Researcher: A phenylalanine in a loop near the C-terminus marks this site on the thiamine biosynthesis protein ThiS, from the PVC group. The binder is a nanobody, and numbering is sequential along each chain.

Target: MKVILNGEPLDLALNVTVNDVLEKIGAANKTVATVVNEELVRSNDRANRRLQEGDRIEILNFAGGG

Starting nanobody: QVQLVESGGGLVQAGGSLRLSCAASGLTYLVWRMEWYRQAPGKEREGVARIAQIGHGTRYADSVKGRFTISRDNAKNTVYLQMNSLKPEDTAVYYCNVRAVDKDETEYRYWGQGTQVTVSA

The two are predicted to dock like this:
């Protein structure tokens, strides 16, 4: 299935969750905000949010150091 | 303190155009969506347009598609609504809304005071 990640197309297997995408891109252990189709997906919901054809995903980093 | 200030409203004849601006200041949390809403007298507040932080993600109410365009200037922390081909049914108070989140996933929602748009026949 095809999705848009941070404005760029990405091909994914079927039944992929938001958490699976974070693992694929190396962000699973980072503090990020994840937005799907302009709705926030909280960290405790990411393993249960399955992606669909045409979903738009934003991975947003918090500013600052640390 | 967070402040959202809308501007650009006014009285315009049908078929005319207006450009609304919403300037945000005092934001300390991660903004993940900026939106325009409107409320006509006797009606519930309704979503008009929203814009994603990354890429070209925009969404519009069906009643305004093709006539309104949402955009943003990240450097100025400002969102705009270009309203073309205005109709009397677009008469409403227009509100800017910002959705933000902190590192603990606490969500924040901020509203401006609104700007009146009046479209005369």
């Amino acid at each position: 299935m095809k999705v848009i990640l941070n404005g760029e197309p990405l091909d994914l297997a079927l039944n992929v969750t938001v958490n699976d995408v974070l693992e694929k891109i190396g962000a699973a252990n980072k503090t990020v905000a994840t937005v799907v189709n302009e709705e926030l997906v909280r960290s405790n919901d990411r393993a249960n949010r399955r992606l669909q054809e045409g979903d738009r995903i934003e991975i947003l980093n918090f500013a600052g150091g640390g | 303190q967070v402040q959202l200030v809308e501007s650009g409203g006014g009285l315009v004849q049908a078929g005319g155009s207006l450009r609304l601006s919403c300037a945000a200041s005092g934001l300390t949390y991660l903004v993940w969506r900026m939106e325009w809403y409107r409320q006509a007298p006797g009606k519930e507040r309704e979503g008009v347009a929203r814009i994603a932080q990354i890429g070209h993600g925009t969404r519009y109410a069906d009643s305004v598609k093709g006539r309104f365009t949402i955009s943003r200037d990240n450097a100025k922390n400002t969102v705009y609504l270009q309203m073309n081909s205005l109709k009397p049914e677009d008469t409403a108070v227009y509100y800017c809304n910002v959705r933000a989140v902190d590192k603990d996933e606490t969500e924040y929602r901020y509203w401006g005071q609104g700007t009146q748009v009046t479209v005369s026949a």

Modeller: Every statement about binding here comes from a computed assessment of a predicted structure, with nothing measured. The site combines the target's hydrophobic L40, L60 and F62 with its acidic E38, E39 and E58 and basic R42 and R46.

Researcher: What does L30Y do in the binder's CDR1?

Modeller: Predicted binding is greatly reduced. L30 rests against target L60 and F62, and with tyrosine the nanobody has no reliable placement. The larger ring may not fit there.

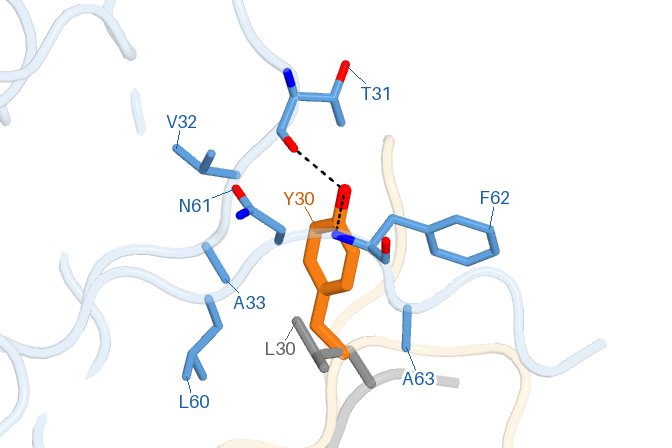
Close-up of L30Y near target L60 and F62, with the old side chain gray, the new one orange and target residues blue. These views use one predicted model apiece and draw its polar contacts as dashes; a bond that most other predictions lack is treated as absent in the text.

Researcher: And A52K, in CDR2?

Modeller: It is computed to be unfavorable. Alanine only grazes target E38 and E58. Lysine lies against both, but brings its positive charge near target R56, while binder R50 and R59 lose salt bridges to target E39 and E38, respectively. Repulsion and crowding probably outweigh the added contact.

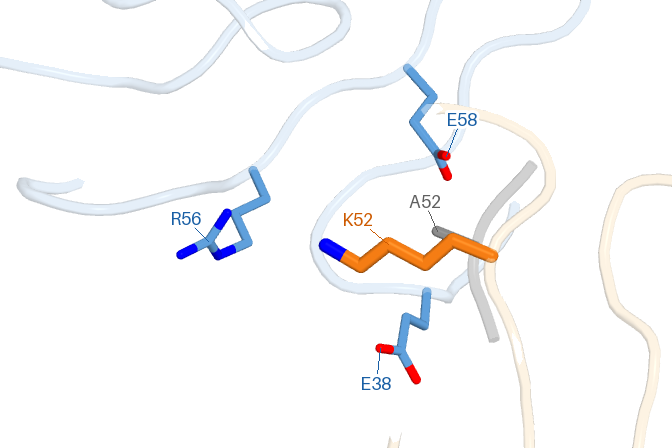
Close-up of A52K with target E38, R56 and E58.

Researcher: What about I54H, in the same loop?

Modeller: Predicted binding is essentially unchanged. Histidine keeps isoleucine's contacts with target N6, E58 and L60, including the backbone hydrogen bond to E58. It adds a hydrogen bond to E58, which may only repay the cost of taking polar groups out of water. I54 stays.

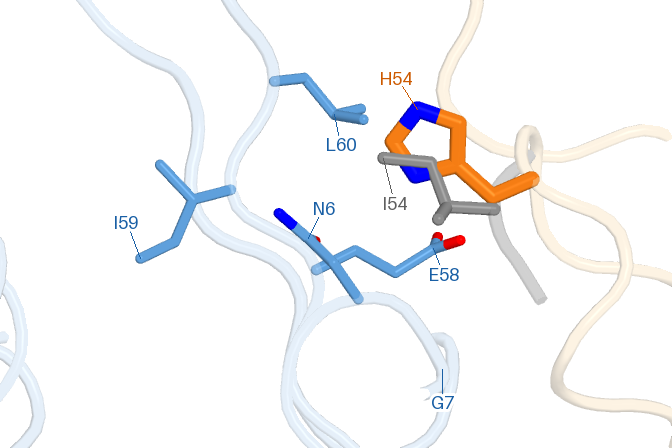
Close-up of I54H with target N6, E58 and L60.

Researcher: How does a design with L30I, Q53S and K103E fare?

Modeller: Predicted affinity decreases. I30 adds target A33 and N61 to leucine's contacts, and E103 in CDR3 meets target T31 and F62 as lysine does. S53 in CDR2 loses the backbone hydrogen bond to target E58, a plausible cost, though the substitutions cannot be judged separately.

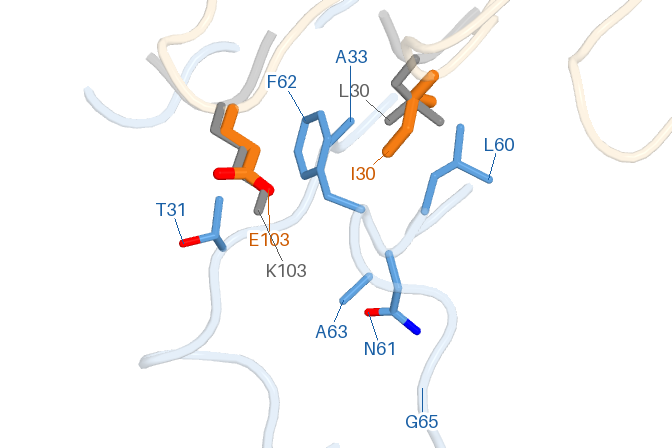
Close-up of L30I and K103E with target T31, A33, L60 and F62.

Researcher: Suppose Q53W comes with E105Y and E107L in CDR3.

Modeller: That is predicted to impair binding severely, and no dependable complex emerges. In the working design, E105 forms a salt bridge with target R46, and E107 with target R42. Removing both acids from this basic patch could be responsible, as could the bulky new rings.

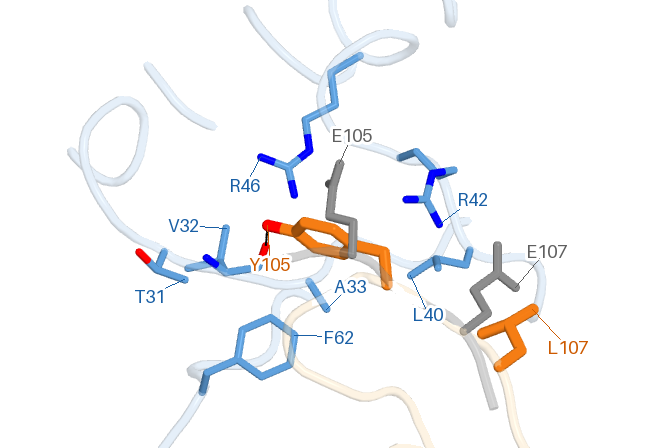
Close-up of E105Y and E107L with target L40, R42 and R46.

Researcher: What happens with L30G, K103R and E107L?

Modeller: Predicted affinity decreases sharply, leaving the binding orientation uncertain. Glycine removes the side chain that covers target L60 and F62, and leucine cannot pair with the charge of target R42. Either loss may matter, and arginine's share is unknown.

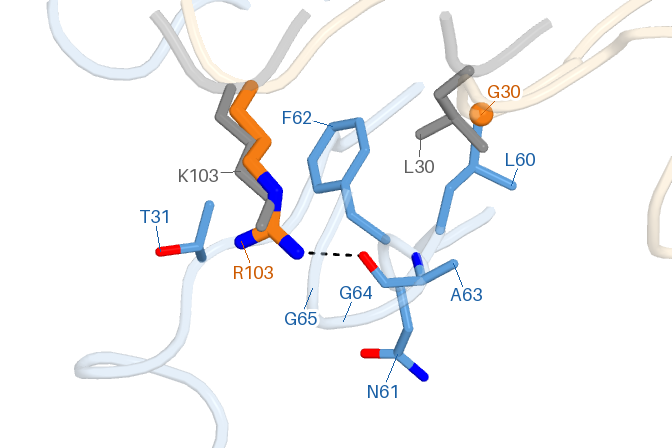
Close-up of K103R and L30G with target T31, L60 and F62.

Researcher: And D102T, in CDR3?

Modeller: Predicted binding is improved, so T102 enters the working design. Both residues merely brush target F62, and binder E105 even loses its salt bridge to target R46 in this structure. The contacts do not explain the gain.

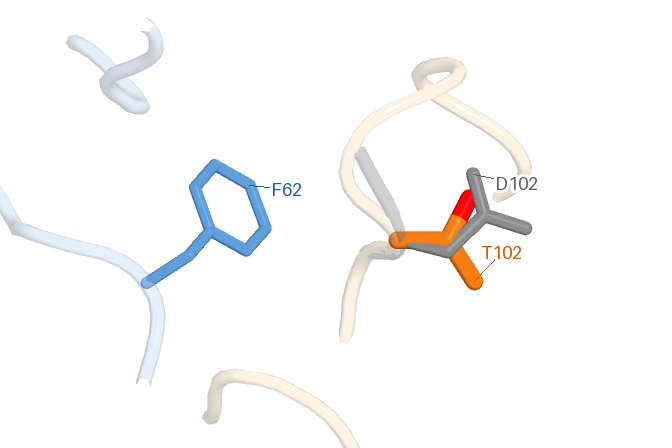
Close-up of D102T with target F62.

Researcher: On that background, what do R50L, Q53R and I54L do in CDR2?

Modeller: Predicted affinity increases, and all three are carried forward. L50 still touches target E38, but gives up arginine's salt bridge to it and hydrogen bond to the target N37 backbone. R53 keeps the backbone bond to target E58 and gains contact with L60, while L54 preserves isoleucine's contacts. Binder H56 now meets target N6 and G7 and makes a backbone hydrogen bond to E58. The loop may sit better along the target strand, but no single substitution can take the credit.

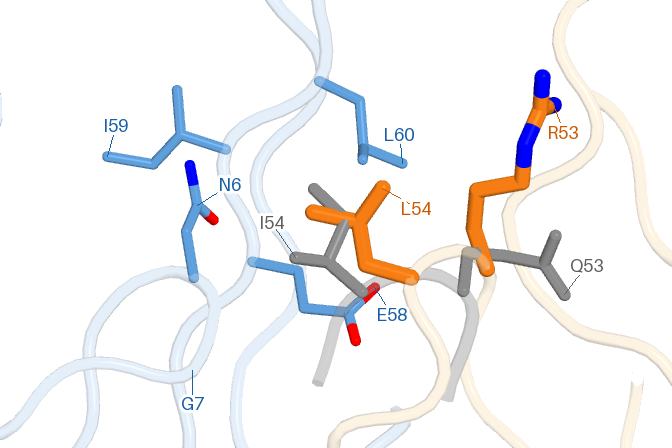
Close-up of I54L and Q53R with target N6, G7, E58 and L60.

Researcher: What if L54I and T102D restore those starting residues, alongside E107L?

Modeller: Predicted binding is about the same, and the working design is kept. Positions 54 and 102 retain their contacts, L107 loses the salt bridge to target R42 and most contact with L40, and binder H56 loses its new interactions. These contacts therefore seem dispensable, at least in this combination.

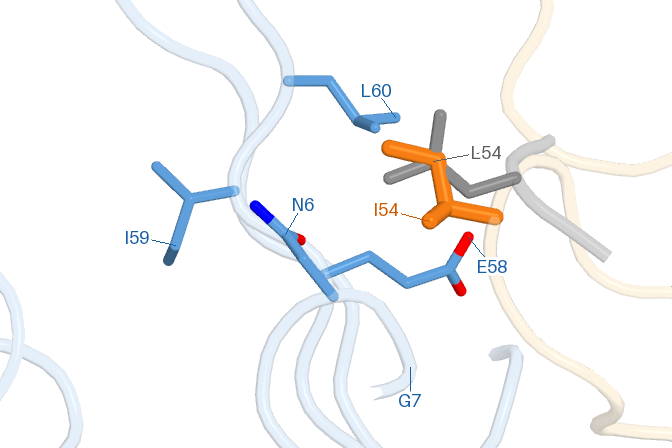
Close-up of L54I with target N6, E58 and L60.

Researcher: How about E105N alone?

Modeller: It is predicted to impair binding. In the working design, E105 hydrogen bonds with target R42 and S43 and again has its salt bridge to R46. Asparagine scarcely reaches R42 and S43, which suggests that glutamate's length, charge or both are needed.

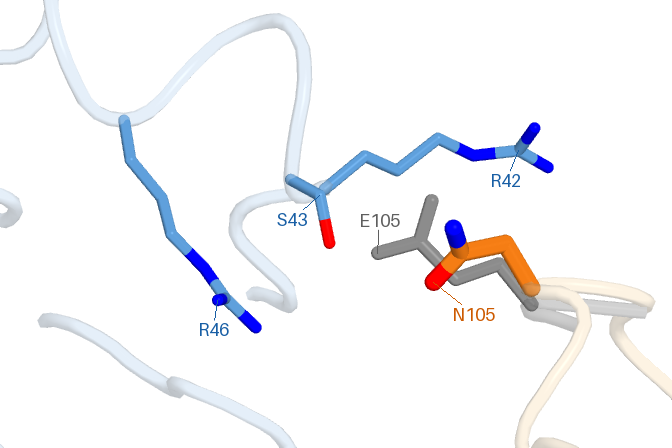
Close-up of E105N with target R42, S43 and R46.

Researcher: And E105M?

Modeller: Predicted binding is reduced here too. Methionine leaves the polar patch and lies against target F62. Since it has roughly glutamate's reach, length alone seems insufficient, and the carboxylate probably holds this part of CDR3 in place.

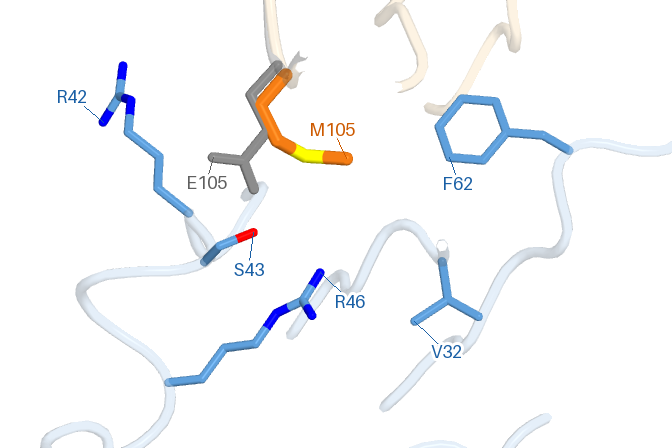
Close-up of E105M with target R42, S43, R46 and F62.

Researcher: What comes of A52Y, R53V and L54Y together?

Modeller: The combination is computed to be highly unfavorable, with no trustworthy arrangement of the two proteins. In the working design, this stretch makes backbone hydrogen bonds to target E58 and leans on L60. The tyrosines might crowd that close approach, or valine might alter the loop's shape.

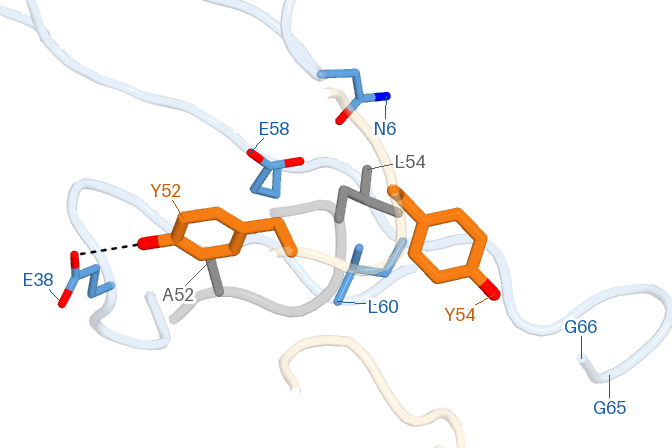
Close-up of L54Y and A52Y with target N6, E38, E58 and L60.

Researcher: What does K103N do?

Modeller: It leaves predicted binding effectively unchanged, so K103 stays. Asparagine loses contact with target T31 but keeps F62, and binder R59 gains contact with target E38. Lysine's charge appears unnecessary here.

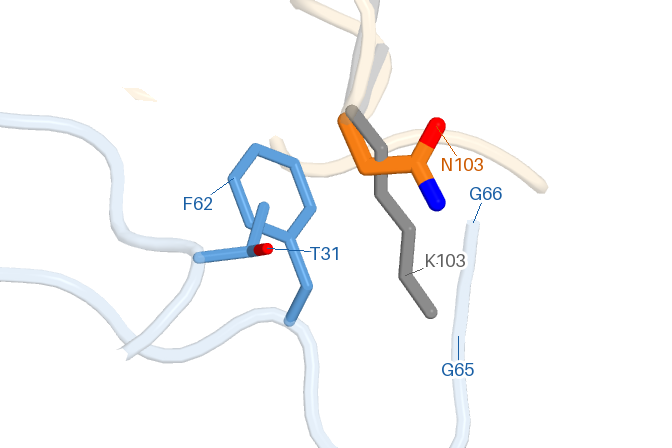
Close-up of K103N with target T31 and F62.

Researcher: And a design with L30S, L54I and E105Y?

Modeller: Predicted affinity decreases steeply, and the nanobody cannot be placed with confidence. Serine offers little to target L60 and F62, and tyrosine lacks the charge to pair with target R46. Those are likelier causes than the conservative change at 54, though none is isolated.

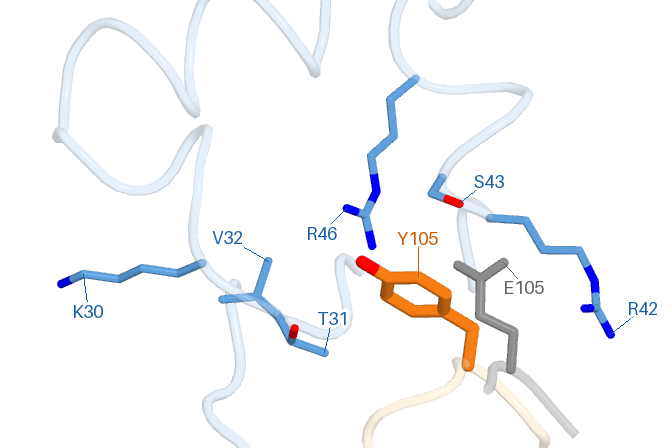
Close-up of E105Y, with the variant laid onto the earlier design's pose, near target R42, S43 and R46.

Researcher: How does L30E compare with the working design?

Modeller: Predicted binding is reduced. Glutamate still touches target F62 but loses leucine's contact with L60. A charged group is probably a poor partner for this hydrophobic pair.

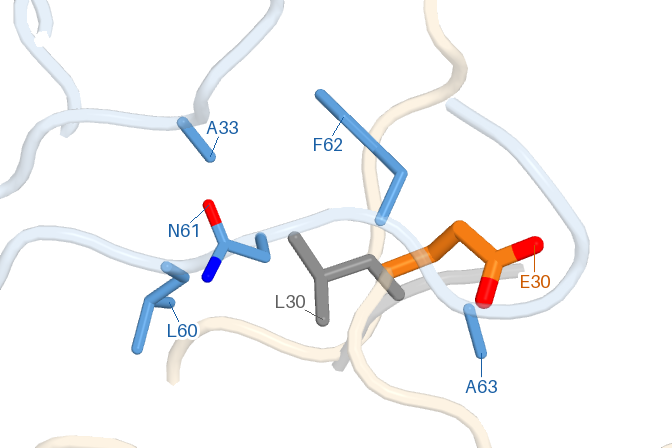
Close-up of L30E with target L60 and F62.

Researcher: What about A49E in the framework, with V101I and K103R in CDR3?

Modeller: They are predicted to impair binding strongly. I101 still touches target L40 and F62, R103 still meets T31 and F62, and position 49 has no consistent target contact either way. The losses lie elsewhere: binder R33 and L50 no longer nestle against target E38, and R53 loses its backbone bond to target E58. A framework charge might displace CDR2, but the larger CDR3 residues could also shift the fit.

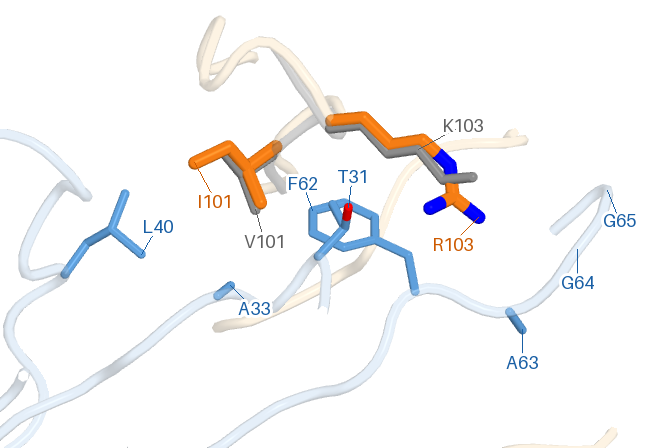
Close-up of K103R and V101I with target T31, L40 and F62.

Researcher: Which design is best overall?

Modeller: The one carrying R50L, Q53R, I54L and D102T. Its predicted binding is improved over the start, with moderate confidence in the modelled interface.

Final nanobody: QVQLVESGGGLVQAGGSLRLSCAASGLTYLVWRMEWYRQAPGKEREGVALIARLGHGTRYADSVKGRFTISRDNAKNTVYLQMNSLKPEDTAVYYCNVRAVTKDETEYRYWGQGTQVTVSA

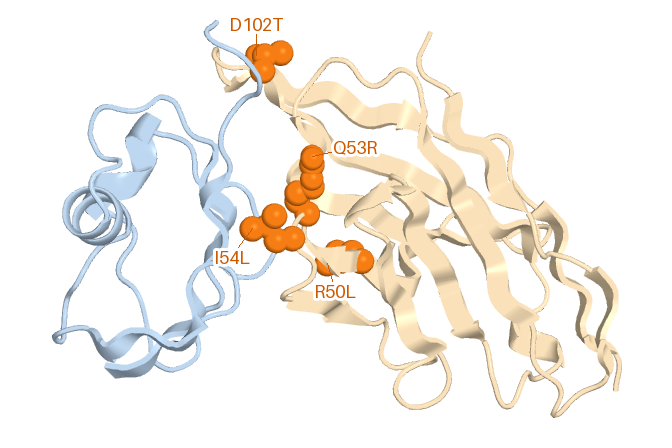
The whole final complex, with the target pale blue, the binder pale orange and side chains that differ from the start as orange spheres.

Researcher: What does this target want from a binder?

Modeller: The predictions favor a medium-sized hydrophobic residue at binder position 30, preferably leucine, against target L60 and F62, and glutamate at 105 facing target R42, S43 and R46. They favor a CDR2 that makes backbone hydrogen bonds to target E58, with a small residue at 52 and with L50, R53 and L54 as a set. Threonine at 102 is favored when introduced alone, for unclear reasons.

Binder W32 and V101 cover target L40, and binder R33 and R59 pair with the acidic E38 and E39 patch, although no substitution tests these alone. There is some latitude for histidine or isoleucine at 54, asparagine at 103 and, in one combination, leucine at 107. The predictions argue against tyrosine or glutamate at 30, lysine at 52 and losing the carboxylate at 105. Less certainly, they also disfavor several bulky rings in CDR2 and a charge at framework position 49.